Mutations in a minibinder against a Vibrio DUF1801 domain-containing protein

Target sequence: MMIETDSQIENLLSDFKMTNLELFQVITELRKTVKESLPTIEEAVKYGGLVFLKEGELLGGIFLRKAFVTMEFSFGNELQDPNNLLEGTGKFRRNIKFRNLDDIDTKLAKYYIEQVYT

Starting binder sequence: MSEELKKRIEEAEEFVDSFVELYKYYKDKFSGDKGVNTDDIIEEVAKELSKVDPKFAKELLDALLFVGLDDYEEMRDMSKKHLVSVLKEQAQ

Modelled complex:
């Protein structure tokens, strides 16, 4: 349960690091920002990525792709997006793609994270 | 690994291949329709393929509505890994 989930997270992150160190660093920074925004957020491994839950609801996740990290926002349609940085064609879900550490700042990751993880 | 699990894994991988090909077909078919989004297409494909395997269809629907993949091969890879993981977890 909780212990097994922590072990699954450790294994996932180890796999990400072995797969792409630079993108792993992006994942680590995004995760840190989420936890700074809401320290009590629940984390789990699902669909090959790190997902975040509040009161049983999946709010989003961080996924390693071949050329970027994607951060998914389950209800991204509800977020303020004045610079049109959110991507996605779903009814609710939106995402942001991060190709390097600089993208975290230039794509305003903290701005979107703080709207979701409160 | 049991022969039953091996066969079920093969069925899952074939199911995913069918899912991705049908998704490609509908995405191309509706490429000019502004009222149709990727979630609509995923829902329609899952509904159609639930006739083949309702458990696999539900698992892929839930995963793909959450993950939002743009690339067909990443969709295929994630979907296969997900169904295989579900089957292995059930087999314990």
């Amino acid at each position: 349960m909780m212990i097994e989930t922590d072990s699954q997270i450790e294994n996932l992150l180890s796999d990400f690091k072995m797969t792409n160190l630079e993108l792993f660093q992006v994942i680590t920074e995004l995760r840190k920002t989420v936890k700074e925004s809401l320290p009590t957020i629940e984390e789990a491994v699902k669909y090959g990525g790190l997902v975040f839950l509040k009161e049983g609801e999946l709010l989003g996740g961080i996924f390693l792709r071949k050329a970027f990290v994607t951060m998914e926002f389950s209800f991204g349609n509800e977020l303020q997006d004045p610079n049109n940085l959110l991507e996605g064609t779903g009814k609710f879900r939106r995402n942001i793609k991060f190709r390097n550490l600089d993208d975290i700042d230039t794509k305003l990751a903290k701005y979107y994270i703080e709207q979701v993880y409160t | 690994m049991s022969e039953e699990l091996k066969k079920r894994i093969e069925e899952a991988e074939e199911f995913v291949d069918s899912f991705v090909e049908l998704y490609k077909y509908y995405k191309d078919k509706f490429s000019g329709d502004k009222g149709v989004n990727t979630d609509d297409i995923i829902e329609e494909v899952a509904k159609e393929l639930s006739k083949v395997d309702p458990k696999f269809a539900k698992e892929l629907l839930d995963a793909l509505l959450f993950v939002g993949l743009d690339d067909y091969e990443e969709m295929r890879d994630m979907s296969k890994k997900h169904l295989v993981s579900v089957l292995k977890e059930q087999a314990q």

All structures and binding outcomes described here were predicted by computation, and none was measured in an assay.

1. The starting binder, the initial working design, was mutated from D to R at position 62 and F to N at position 66. In helix 3, D62 had only grazed target Y47, whereas F66 had packed against target Y47, V51, L58, G60 and F63. The variant was predicted to be a weaker hit than the working design. R62 remained peripheral and N66 retained only target Y47, suggesting that a small polar residue could not cover this hydrophobic patch.

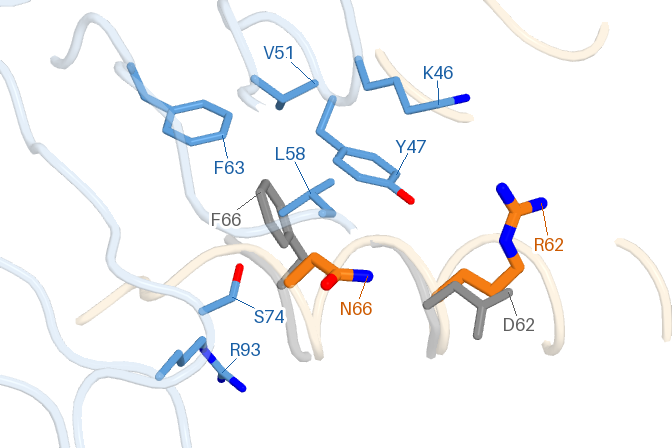
F to N at position 66 and D to R at position 62, with old side chains gray, new ones orange and target residues, including Y47, V51, L58 and F63, blue. Each close-up shows one of several predicted models, with close polar atoms joined by dashes; the text follows the consensus of the predictions, so the two can differ.

2. E to R at position 74 replaced a helix 4 residue that lay against target R65 and hydrogen-bonded to the backbone of target K66. With this mutation, the binder was predicted to bind much less tightly. No reliable bound arrangement emerged, possibly because arginine brought positive charge to an already basic loop of the target.

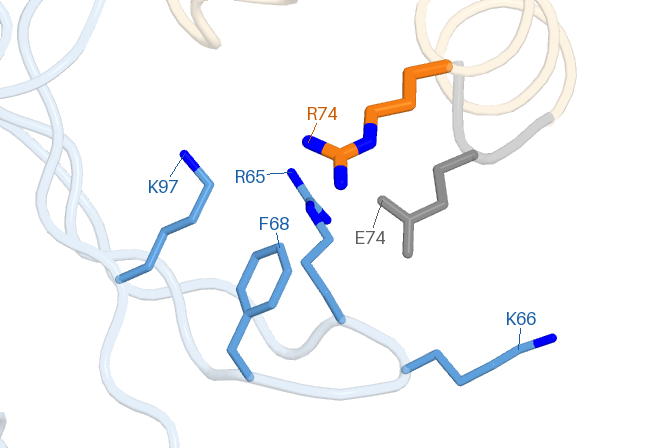
E to R at position 74, with target R65, K66, F68 and K97.

3. G to S at position 68 altered the loop after helix 3, where glycine had brushed target E72 and R93. The binder bearing it was expected to stick far worse than the working design. It could not be placed on the target with confidence. Glycine's faint contacts did not explain this, although the loop, with these neighboring residues, may have needed its flexibility.

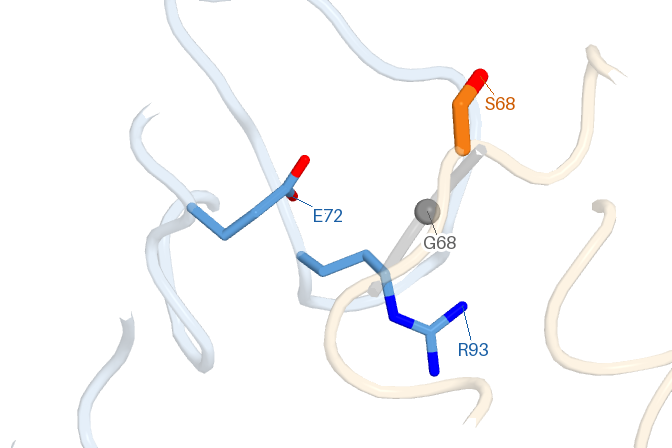
G to S at position 68, with target E72 and R93.

4. T to Q at position 38 was paired with L to Q at position 65. T38, in helix 2, had hydrogen-bonded to target T89, and the backbone of L65, in helix 3, to target R93. The variant was modelled as a comparable hit and was not retained. Q38 bonded to target R93 instead, and Q65 kept the backbone bond. Any gain may have been offset as binder D39 stopped packing against target G90, and binder D40 and D70 lost their salt bridges to target K91 and K97.

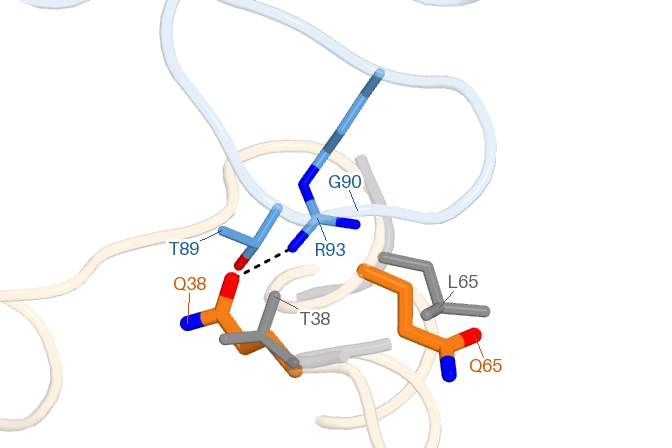
T to Q at position 38 and L to Q at position 65, with target T89, G90 and R93.

5. Helix 4 received E to Y at position 74 and H to F at position 82. E74 had contacted target R65 and K66, and H82 had rested on target Y47. With these mutations, the binder appeared in the prediction to bind less tightly. Y74 packed against and hydrogen-bonded to target R65, while F82 and binder M78 met target Y47. These contacts perhaps failed to make up for the lost negative charge, the bond to target K66 and the salt bridge from binder D70 to target K97.

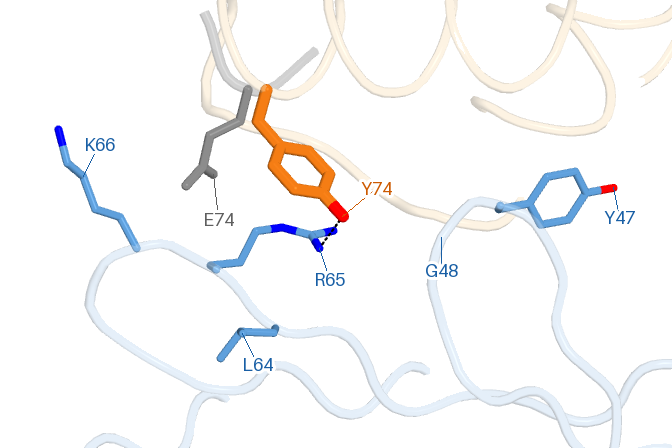
E to Y at position 74, with target Y47, R65 and K66.

6. D to E at position 40, in helix 2, accompanied F to Y at position 66. D40 had formed a salt bridge with target K91, and F66 had covered the hydrophobic patch. The binder bearing both was predicted to stick worse than the working design. E40 found no stable partner. Y66 lost target V51 but hydrogen-bonded to target S74, the backbone of target G60 and G61 and, through its own backbone, target R93. The missing salt bridge or the cost of burying a hydroxyl may have outweighed these bonds.

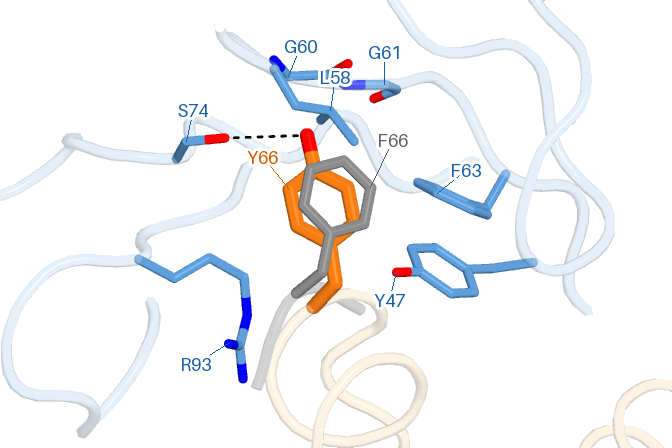
F to Y at position 66, with target Y47, G60, G61, F63 and S74.

7. F to Y at position 66, on the hydrophobic patch, was next combined with E to D at position 74, beside target R65 and K66. The computed result was a weaker hit than the working design. Y66 again exchanged target V51 for hydrogen bonds, and D74 kept target R65 but was probably too short to bond to target K66. Binder D39, D40 and V67 also lost contacts, and neither mutation could be singled out.

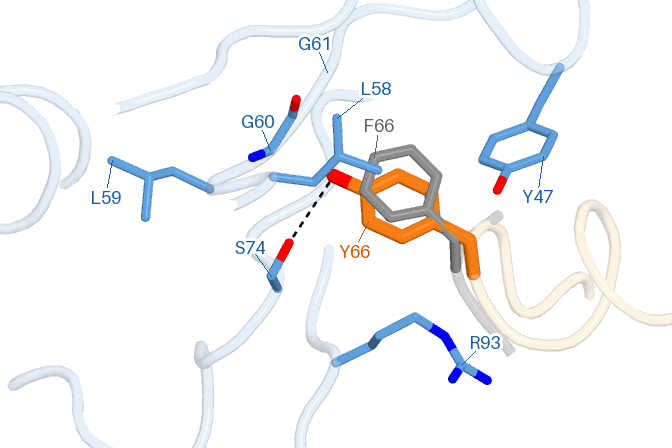
F to Y at position 66, with target Y47, L58, G60, S74 and R93.

8. D to K at position 40 and F to Q at position 66 replaced the partner of target K91 and the ring on the hydrophobic patch. With them, the binder was expected to bind far less tightly. No dependable complex was obtained. Repulsion between lysines and loss of aromatic packing were both plausible causes.

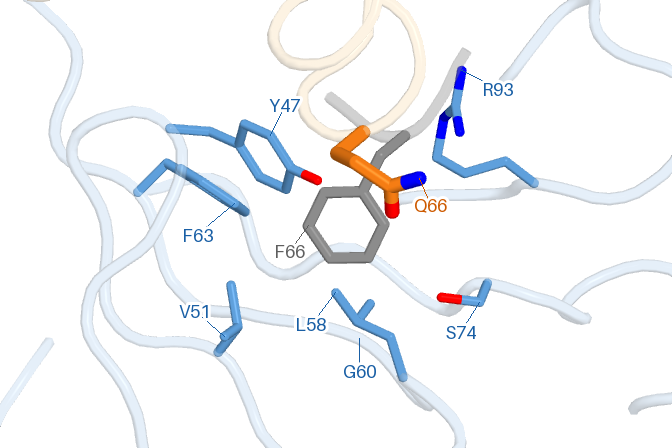
F to Q at position 66, with target Y47, V51, L58 and F63.

9. T to Q at position 38 was combined with A to M at position 63. T38 had bonded to target T89, and A63, in helix 3, had lain against target Y47. The binder bearing the pair was predicted to stick far better and became the working design. Q38 made a backbone-to-backbone hydrogen bond with target T89 and also bonded to target R93, while M63 stayed on target Y47. Binder E74 gained a salt bridge to target R65 and binder M78 reached target F63, although binder D40, V67 and E74 released target K91, Y47 and K66, respectively. Methionine may have covered the tyrosine more fully, but neither mutation was tested alone.

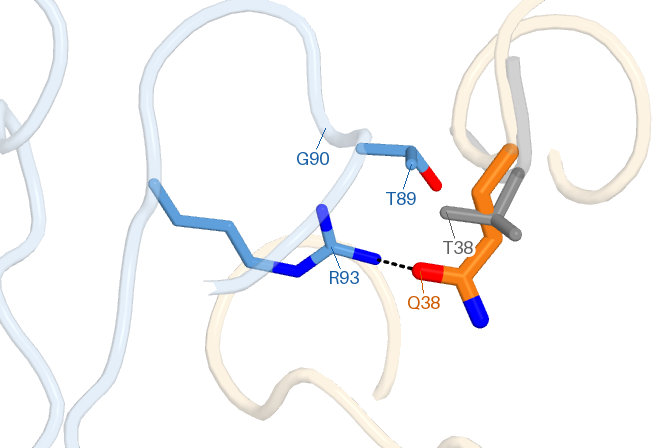
T to Q at position 38, with target T89, G90 and R93.

10. D to S at position 62 and L to F at position 65 changed residues that, in this working design, only skimmed target Y47 and R93, respectively. The variant was a weaker predicted hit. S62 remained marginal, and the F65 backbone hydrogen-bonded to target R93. These contacts did not account for the decline.

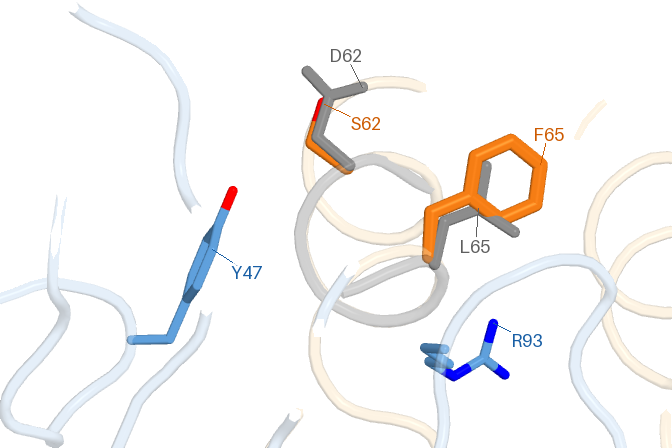
L to F at position 65 and D to S at position 62, with target Y47 and R93.

11. D to S at position 39 came with F to R at position 66. D39, in helix 2, had packed against target G90, bonded to the backbone of target K91 and formed a salt bridge with target R93; F66 had occupied the hydrophobic patch. With these mutations, the modelled binder bound much less tightly. S39 merely grazed target K91, and R66 kept only target Y47. Binder V67 regained target Y47, while binder M78 left target F63. Both a polar and a hydrophobic anchor had probably been disrupted.

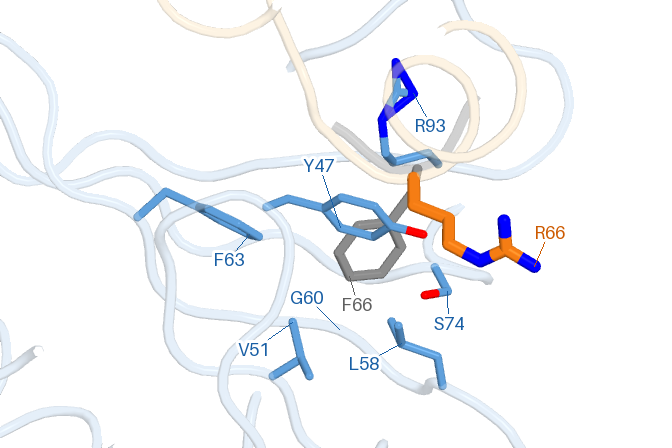
F to R at position 66, with target Y47, V51, L58 and F63.

12. D to L at position 39 was paired with D to T at position 62. D39 had engaged target G90, K91 and R93, whereas D62 had scarcely reached target Y47. The binder bearing both was computed to stick far worse than the working design. Its placement was uncertain. Loss of the charged contacts at position 39 seemed the likelier cause, though this pair could not establish it.

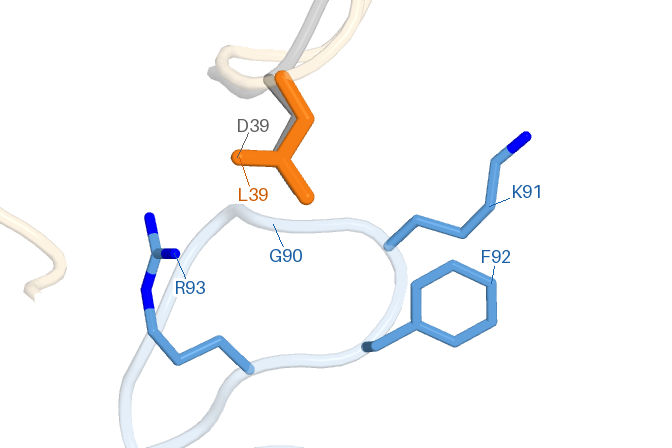
D to L at position 39, with target G90, K91, F92 and R93.

13. Q to I at position 38 replaced a residue hydrogen-bonded to target T89 and R93. The variant was predicted to be a stronger hit and became the working design. I38 itself hardly touched the target, but binder N37 gained a hydrogen bond to the backbone of target T89, and binder D40 recovered its salt bridge with target K91. Isoleucine thus may have helped indirectly, by positioning its neighbors.

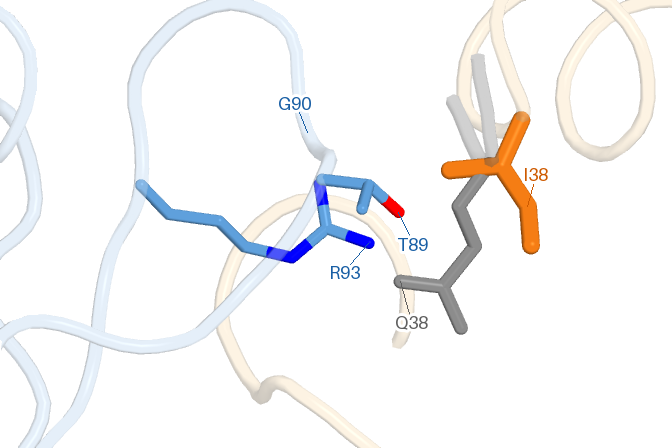
Q to I at position 38, with target T89, G90 and R93.

14. G to S at position 68 was combined with L to F at position 69 in the same loop. The G68 backbone had by now bonded to target E72, and L69 had lightly touched target R65. With these mutations, the binder was predicted to bind more tightly, and both were carried forward. S68 bonded through its backbone to target R65 and E72, through its hydroxyl to E72, and packed against target N95. F69 only brushed target R93. Binder N37 gained packing with target G90 and the binder V67 backbone bonded to target R93, while binder M78 left target F63. The contrast with variant 3 suggested that serine depended on its surroundings, whether F69 or the earlier mutations.

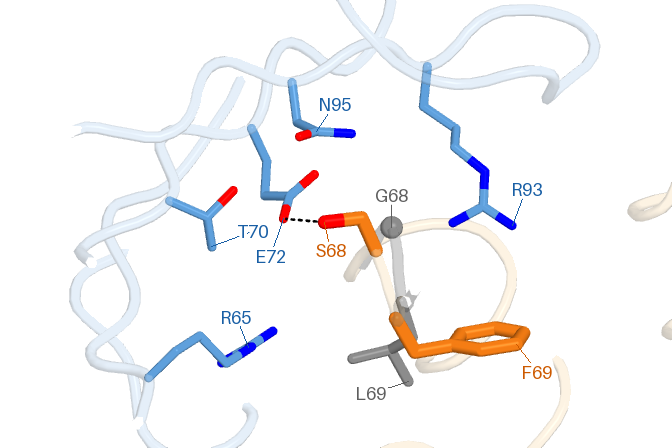
G to S at position 68 and L to F at position 69, with target R65, E72, R93 and N95.

15. D to F at position 62 and L to D at position 65 replaced residues in glancing contact with target Y47 and R93. The binder bearing them was expected to stick worse than the working design. F62 gained no packing, the D65 backbone bonded to target R93, and binder S68 withdrew from target N95. The new side chains seemingly added little and may have disturbed the adjacent loop.

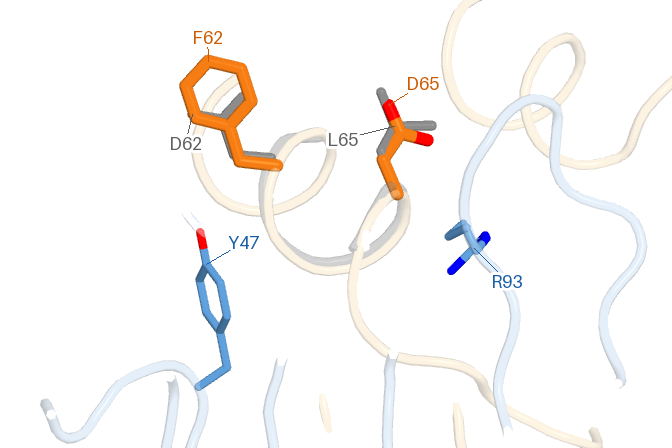
L to D at position 65 and D to F at position 62, with target Y47 and R93.

16. L to Y at position 65 and F to Y at position 66 changed the residue skimming target R93 and its neighbor on the hydrophobic patch. The variant was a comparable predicted hit, and the working design was kept. Y65 packed against target F92, while Y66 contacted target Y47, L58 and S74 but lost V51, G60 and F63. Binder S68 exchanged packing for a hydrogen bond at target N95, and binder V67 lost its bond to target R93. New packing at position 65 may have balanced the losses.

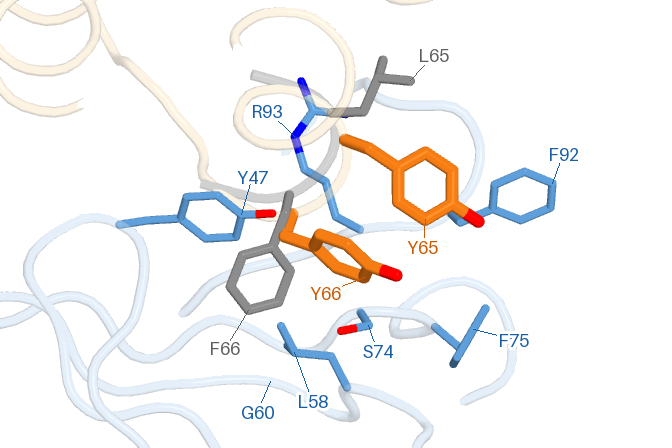
F to Y at position 66 and L to Y at position 65, with target Y47, L58, S74 and F92.

17. D to L at position 39 was made alone, replacing the aspartate that engaged target G90, K91 and R93. With it, the binder was predicted to bind far less tightly. L39 only grazed target G90 and R93, and binder N37, D40 and S68 lost contacts with target G90, K91 and N95, respectively. Leucine resembles aspartate in shape but lacks its charge and hydrogen bonding, so the carboxylate had probably secured this part of the interface.

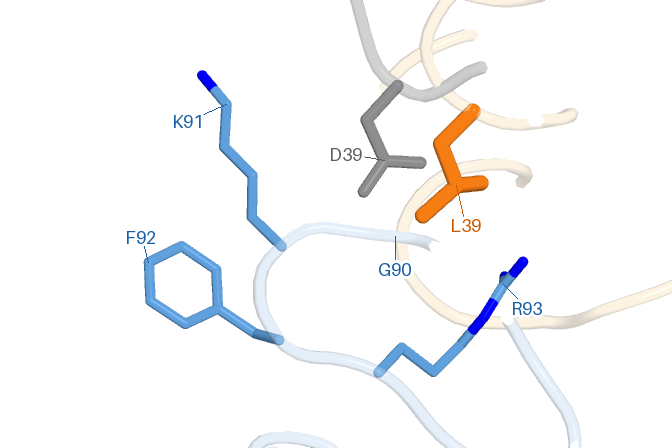
D to L at position 39, with target G90, K91, F92 and R93.

The best design was variant 14, which was predicted to bind far better than the starting binder and had a confidently modelled interface. It carried T to I at position 38, A to M at position 63, G to S at position 68 and L to F at position 69.

Final binder sequence: MSEELKKRIEEAEEFVDSFVELYKYYKDKFSGDKGVNIDDIIEEVAKELSKVDPKFAKELLDMLLFVSFDDYEEMRDMSKKHLVSVLKEQAQ

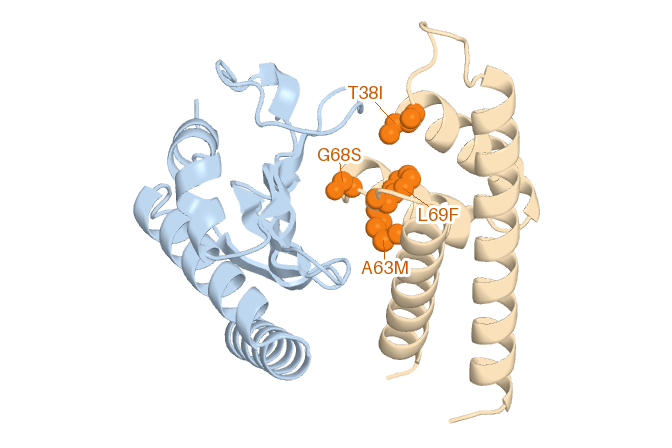
The final complex, with the target pale blue, the binder pale orange and side chains that differ from the start as orange spheres.

The predictions favored a hydrophobic center flanked by acidic residues. Binder F66 covered target Y47, V51, L58, G60 and F63, with binder M63, V67 and H82 adding packing around target Y47. Binder D39, D40, D70 and E74 paired with target R93, K91, K97 and R65, respectively, and single mutations supported the need for an acid most directly at positions 39 and 74. Isoleucine was preferred to glutamine at position 38, beside the contacts of binder N37 with the target loop. Serine at position 68 suited target E72 in the company of binder I38, M63 and F69, but was strongly disfavored alone in the starting binder.

The predictions argued against leucine at position 39 and a positive charge at position 74. They also disfavored asparagine, glutamine or arginine at position 66, and variants with tyrosine there were at best comparable, although that position was never mutated alone. Changes at the peripheral positions 62 and 65 brought no predicted gain, and added hydrogen bonds did not reliably compensate for lost packing or salt bridges.